# Fitting a minibinder to the sheet and loops of a thioesterase domain

The surface covered here is a stretch of β-sheet and its bordering loops on a thioesterase domain-containing protein from Bacteroidales. It mixes hydrophobic and polar side chains, with an acidic loop to one side, and a 65-residue minibinder lays its own strands across it. Every structure and binding effect described here is a computed prediction, not a measurement.

Target: MNIDREKKIIDGRDGLSKTLGMEFLSTPEPDTCMARMHVDGRNTQPFGFLSGGASLALAENLAGVGSLALCPDRLAVGINVSGSHVQAVREGDTVTALARLQYKGHTLHQWLVDIRNSRGDLISTVHVTNYVLPAKGKSGAQKTTEDKDNSERKDAE

Starting binder: MKKLKVGKYIIKYLAYYDEKMKKYLVFFSARNESDSESNRRSYIYGYFYADSEEEAEEMFIEKFQ

The two are predicted to dock like this:
Amino acid sequence: MNIDREKKIIDGRDGLSKTLGMEFLSTPEPDTCMARMHVDGRNTQPFGFLSGGASLALAENLAGVGSLALCPDRLAVGINVSGSHVQAVREGDTVTALARLQYKGHTLHQWLVDIRNSRGDLISTVHVTNYVLPAKGKSGAQKTTEDKDNSERKDAE
Amino acid sequence: MKKLKVGKYIIKYLAYYDEKMKKYLVFFSARNESDSESNRRSYIYGYFYADSEEEAEEMFIEKFQ
Repeated sequence: MNIDREKKIIDGRDGLSKTLGMEFLSTPEPDTCMARMHVDGRNTQPFGFLSGGASLALAENLAGVGSLALCPDRLAVGINVSGSHVQAVREGDTVTALARLQYKGHTLHQWLVDIRNSRGDLISTVHVTNYVLPAKGKSGAQKTTEDKDNSERKDAE
Repeated sequence: MKKLKVGKYIIKYLAYYDEKMKKYLVFFSARNESDSESNRRSYIYGYFYADSEEEAEEMFIEKFQ
């Protein structure tokens, strides 16, 4: 997917993705997005290995970018991040995350994120569920204030 | 973005230079031409480092032919 708009938003302010050194990359297919991150003092645990928490943050931030790109007039927030770390990564390497859309509902997105080292070895697999907030002044299909009549319908009932 | 056919597969890829690795990070998708584009689960995704787009295309031929 094209994520140039989301990159501008991220580049324009401080945040965890910037602090940890994430770089977000567009992909040729509409159901994927990608990030890379150099392993250094911004994202390592005290013994010079990539922190498992930094890998979870990479996956969650990337899936958030993907959901924002899918729904540009709405916000998306992570509600579950679950991962397994299967290989250590030393300082000096670069890791690449690929997020693949697994489910796109009106209010929930599910992403599968694989993280690999520069040799292509799998280091983590992460599942991310995002909740997509209603556009300003609206709720989901069963919540309604759309259109409000808010007071009319609610008062009648 | 570049597109090529290798065997039965339609391949699309993007290449991003990595200054620290001094190689291209190449991301690709591959679809069997017999599968519908709407069948998203039939898509193969991957990425690897290559010295050039020419090397990346040689690697696609080796993998998908």

Each trial makes one or two replacements in the reference, the best design so far, and is judged against it.

## Around the target's Pro28 and Glu29

The first trial combines K12Y and Y43N and is predicted to be severely damaging. Binder Lys12, on the second strand, packs against target Pro28 and forms a salt bridge with Glu29, whereas tyrosine only grazes the proline. In a binder loop, Asn43 hydrogen-bonds to Glu29 where Tyr43 rested against it. Binder Tyr45 also loses its contacts with target Asp31 and Thr32. The missing charge pair is a plausible cause, but either replacement could be responsible.

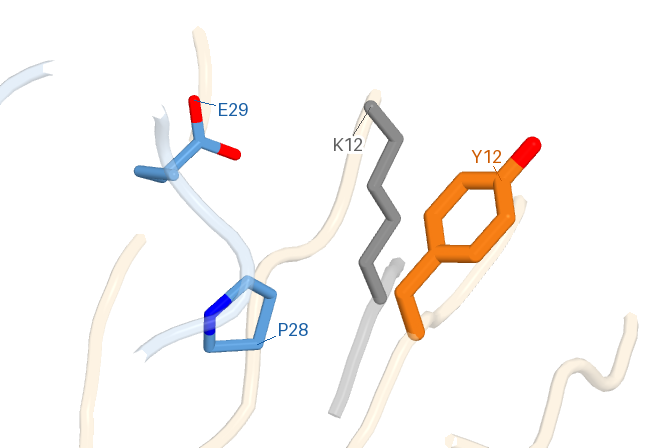
K12Y beside target Pro28 and Glu29, with the old side chain in gray, the new one in orange and target residues in blue. Throughout, dashed lines are the polar contacts of just the one model drawn; the description keeps to bonds found in a majority of the models.

K12R is expected to hurt. Arginine preserves the packing and the salt bridge, and even adds a hydrogen bond to the backbone of target Pro28. The contacts do not explain the setback, but positive charge alone is evidently not enough here.

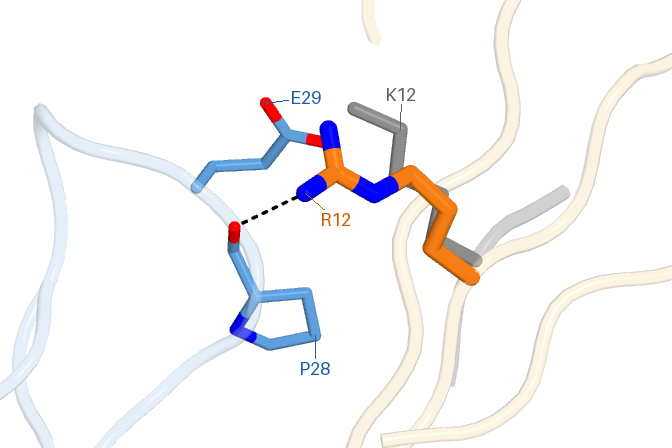
K12R with target Pro28 and Glu29.

Together, Y43G and F60L are far inferior by the score. Glycine has no side chain to lay against target Glu29, while position 60, in the binder's helix, makes no lasting target contact with either residue. Binder Arg31 gains a salt bridge to Glu29 and Arg40 leans on target Asp31, but Tyr45 loses its hydrogen bond to that aspartate. A looser loop or an altered binder core might account for the result.

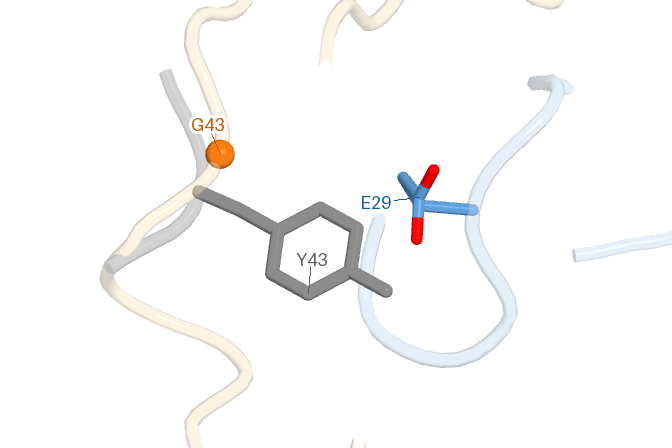
Y43G with target Glu29.

The pairing of Y17H with Y43P is predicted to be damaging. Binder residue 17 still hydrogen-bonds to target Arg36 through its backbone, and Pro43 still touches Glu29. However, binder Arg40 loses its salt bridges to Glu29 and Asp31, although binder Arg31 picks up Glu29. Proline may reshape the loop carrying Arg40, but its effect is not isolated.

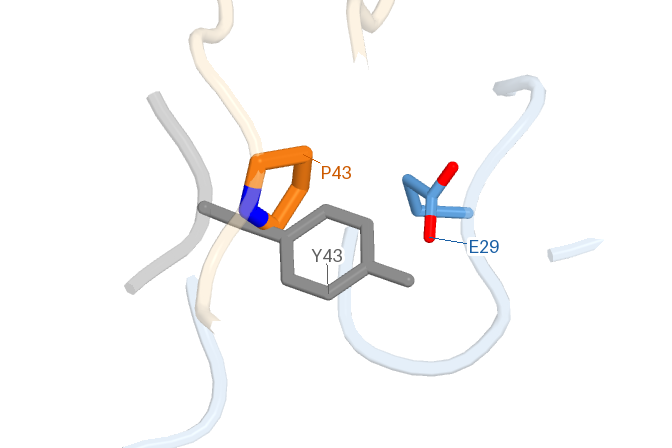
Y43P with target Glu29.

Y43E is expected to hurt badly. The model cannot place this binder with confidence, so its contacts are unknown. Swapping a ring that lies against target Glu29 for another negative charge could well cause repulsion.

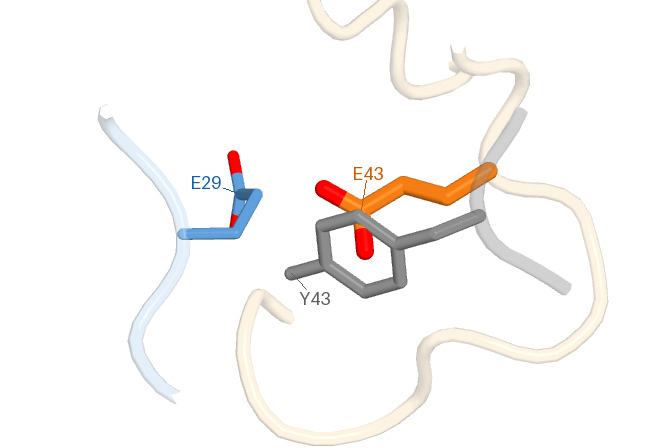
Y43E with target Glu29, in an uncertain pose.

With K12F, the prediction is again heavily damaging, and no reliable arrangement of the complex emerges. Phenylalanine cannot reproduce lysine's salt bridge to target Glu29. Taken with the tyrosine and arginine variants, this suggests that both the charge and the shape of lysine matter.

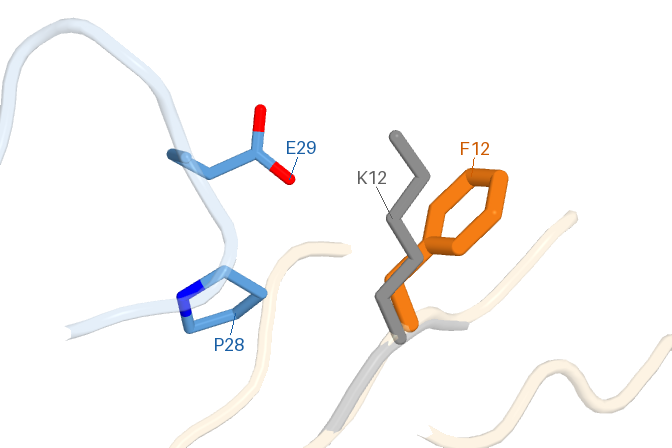
K12F with target Pro28 and Glu29, in an uncertain pose.

## The binder's fourth strand and nearby loops

Y47F is predicted to be advantageous and becomes part of the reference. Binder Tyr47 packs against target Met34, Thr96, Leu98 and Arg116 and hydrogen-bonds to the Thr96 backbone. Phenylalanine lacks the hydroxyl and retains only the packing with Thr96 and Arg116. Fewer contacts hardly explain a gain; perhaps the hydrogen bond did not repay the cost of removing the hydroxyl from water.

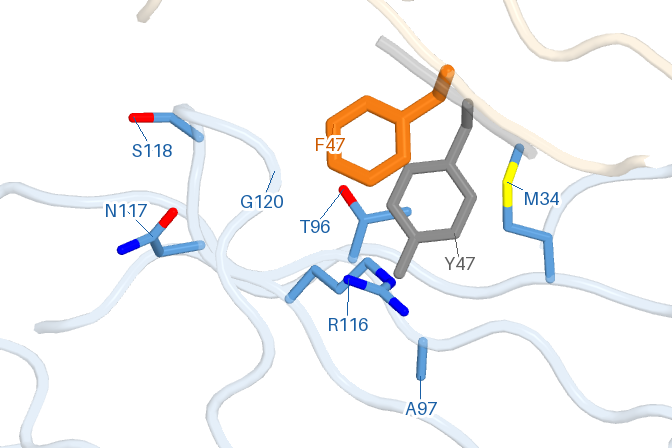
Y47F with target residues including Met34, Thr96 and Arg116.

Next door, G46M is predicted to be tolerated, and the reference stays as it is. Neither residue makes steady contact with the target, consistent with a strand position facing away from it. Small packing shifts elsewhere, such as binder Leu25 gaining target Thr96 and binder Leu14 losing Ser26, bring no net benefit.

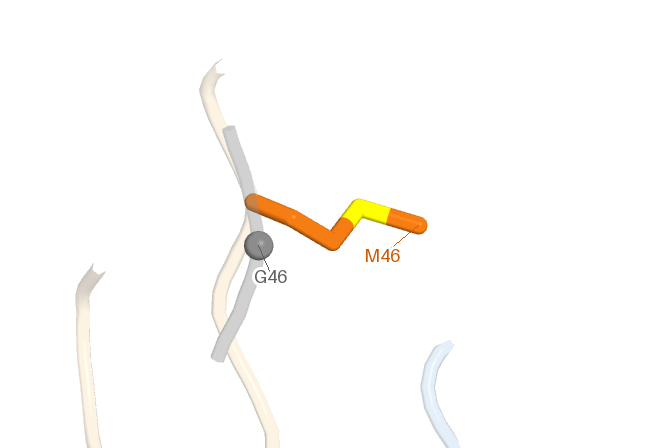
G46M, with no target residue close enough to be drawn.

K20V with Y45H is superior by the score, and both are carried forward. In a binder loop, valine takes over lysine's packing against target His38 without the charge. The smaller His45 stays against target Glu29 and Thr32 but gives up tyrosine's contacts with Leu98 and Arg100. Nearby, binder Phe47 gains target Met34, while binder Phe27 moves off Pro28 and Leu98 and onto target Leu25. Smaller side chains may let the sheets settle together, though neither replacement can claim the credit alone.

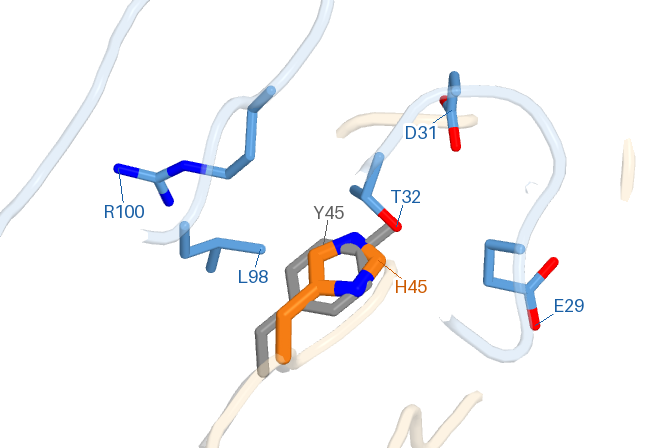
Y45H with target Glu29, Asp31, Thr32, Leu98 and Arg100.

Making Y43K and F47W together is expected to hurt. Binder Lys43 adds a salt bridge to target Glu29, but Arg40 loses its own, so one partner simply displaces another. Trp47 touches the same Met34, Thr96 and Arg116 as phenylalanine, reaching nothing new with its larger ring. Either change could carry the penalty.

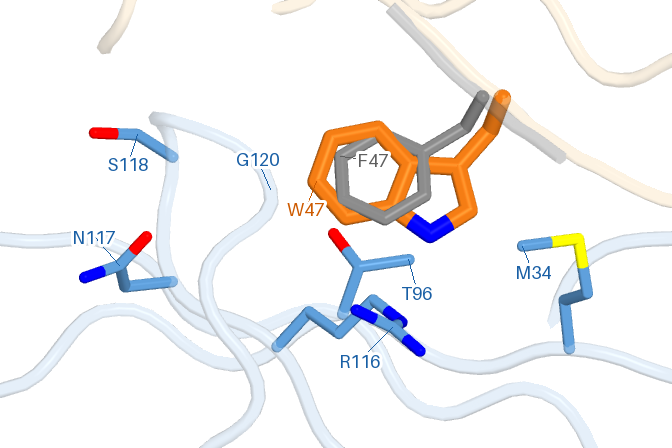
F47W with target residues including Met34, Thr96 and Arg116.

## The middle strands, across from target Met34

L25Y, on the binder's third strand, is inferior by the score. Leucine packs against target Arg36; tyrosine also reaches Met34 and Thr96 and hydrogen-bonds to the latter. Meanwhile, binder Tyr17 loses its backbone hydrogen bond to Arg36, and Phe47 comes off Met34. The bulkier ring seems to win its contacts at its neighbors' expense.

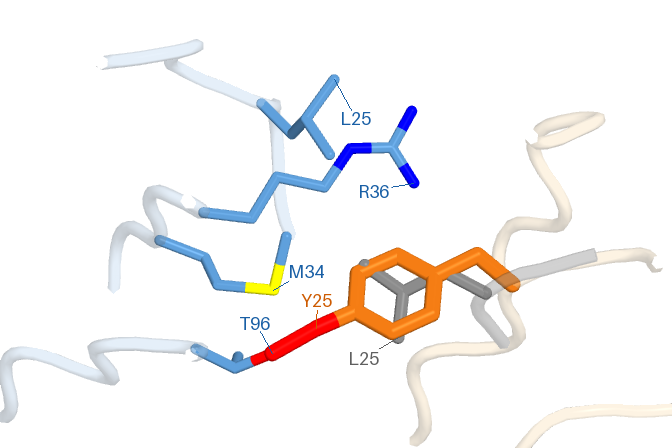
Binder L25Y with target Leu25, Met34, Arg36 and Thr96.

Y13N makes little predicted difference and is not kept. Both side chains on the binder's second strand only brush target Pro28, so there is little to lose. Binder His45 gains a contact with Leu98 as Phe47 loses one with Met34.

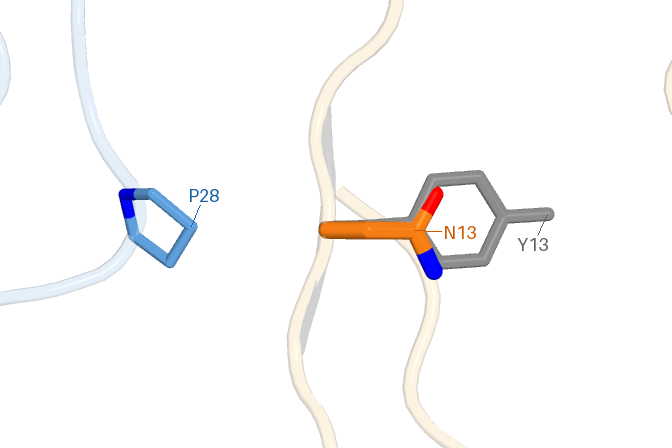
Y13N with target Pro28.

F27A is expected to help, and the reference adopts it. Binder Phe27, on the third strand, packs against target Leu25 and Met34, while alanine touches only Met34. With the ring gone, binder His45 forms a backbone hydrogen bond to target Arg100 and Phe47 reaches Leu98. A likely reading is that the large side chain held the fourth strand away from the target.

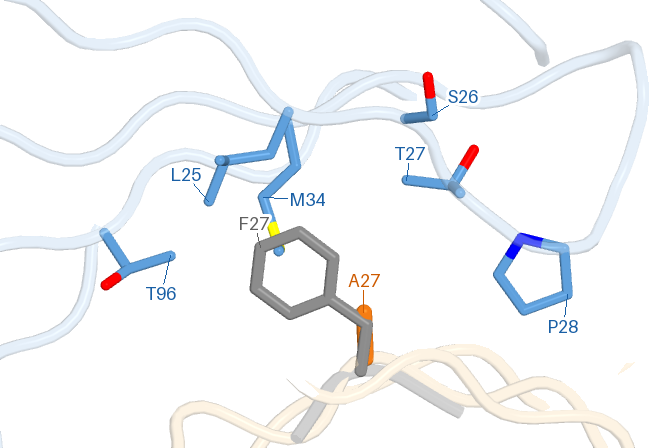
Binder F27A with target residues including Leu25, Thr27, Pro28 and Met34.

At the same position, A27H is predicted to be damaging. Histidine adds packing with target Thr27 and Pro28, but the His45–Arg100 hydrogen bond and the Phe47–Leu98 contact both disappear, with His45 touching Leu98 instead. Alanine thus outperforms both rings, supporting the idea that space here is tight.

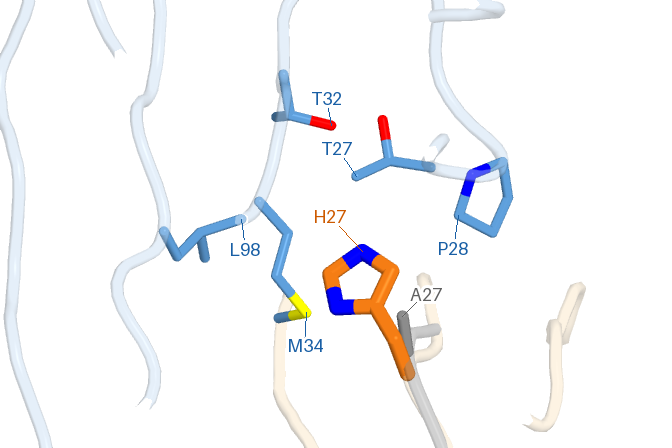
Binder A27H with target Thr27, Pro28, Thr32, Met34 and Leu98.

## The target's loop from Ser26 to Pro28

L14M is about level by the score, so leucine stays. On the binder's second strand, Leu14 lies against target Ser26 and Thr27, and the longer methionine extends to Pro28 as well. Either hydrophobic chain appears adequate.

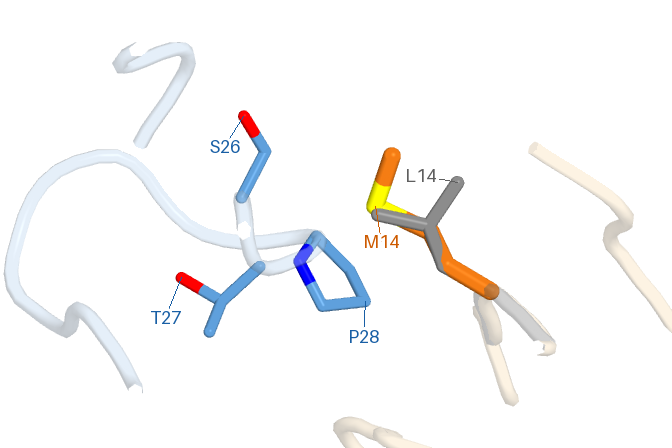
L14M with target Ser26, Thr27 and Pro28.

M1L is predicted to be tolerated, with no gain, and is not adopted. At the binder's N-terminus, both side chains rest on target Pro28, a suitable partner for nonpolar groups. Elsewhere, binder Tyr16 gains a backbone hydrogen bond to target Arg36 while Asp18 loses its salt bridge to it.

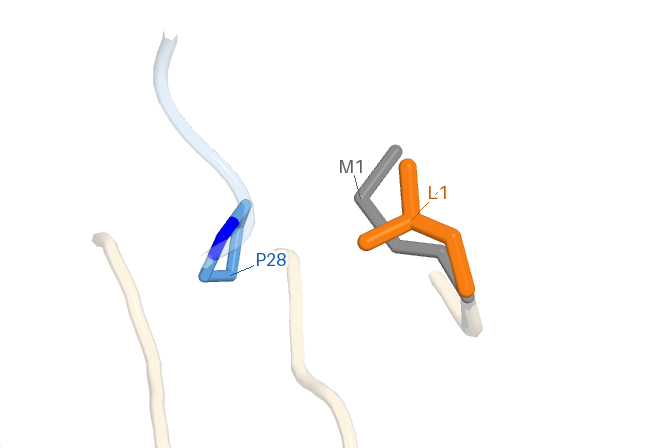
M1L with target Pro28.

## The interface as a whole

The best design carries K20V, F27A, Y45H and Y47F. It is far superior to the starting binder by the score, and its interface is modelled with confidence.

Final binder: MKKLKVGKYIIKYLAYYDEVMKKYLVAFSARNESDSESNRRSYIHGFFYADSEEEAEEMFIEKFQ

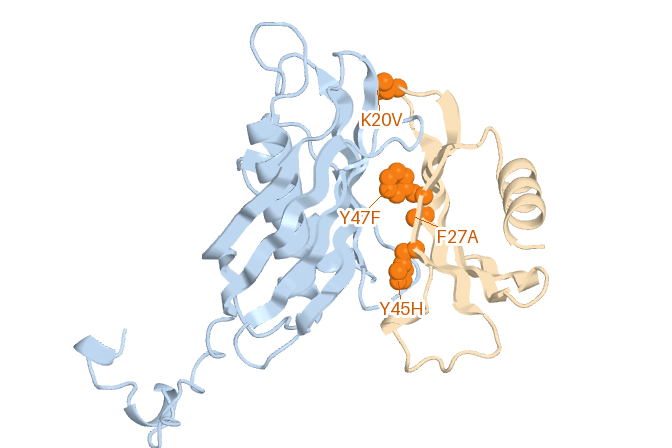
The final complex, with the target in pale blue, the binder in pale orange and side chains that differ from the start as orange spheres.

Around the target's acidic loop, the predictions favor keeping binder Lys12 and Arg40 for salt bridges and Tyr43 for packing against Glu29. Arginine and aromatic rings at 12 fare worse, as does every design that alters 43, although only glutamate is tried there alone.

Across the target's sheet, they favor moderate bulk: phenylalanine at binder position 47 against Met34, Thr96, Leu98 and Arg116, leucine at 25, and a small alanine at 27. His45, beside target Glu29 and Thr32, and Val20, on His38, are favored as a pair. Binder Tyr16, Tyr17 and Asp18 supply polar links to target Ser26 and Arg36, while either leucine or methionine serves at 1 and 14.

Above all, the predictions argue against removing the charge at binder position 12, adding a negative one at 43, or placing rings at 25 and 27, where extra contacts come with losses among neighboring residues.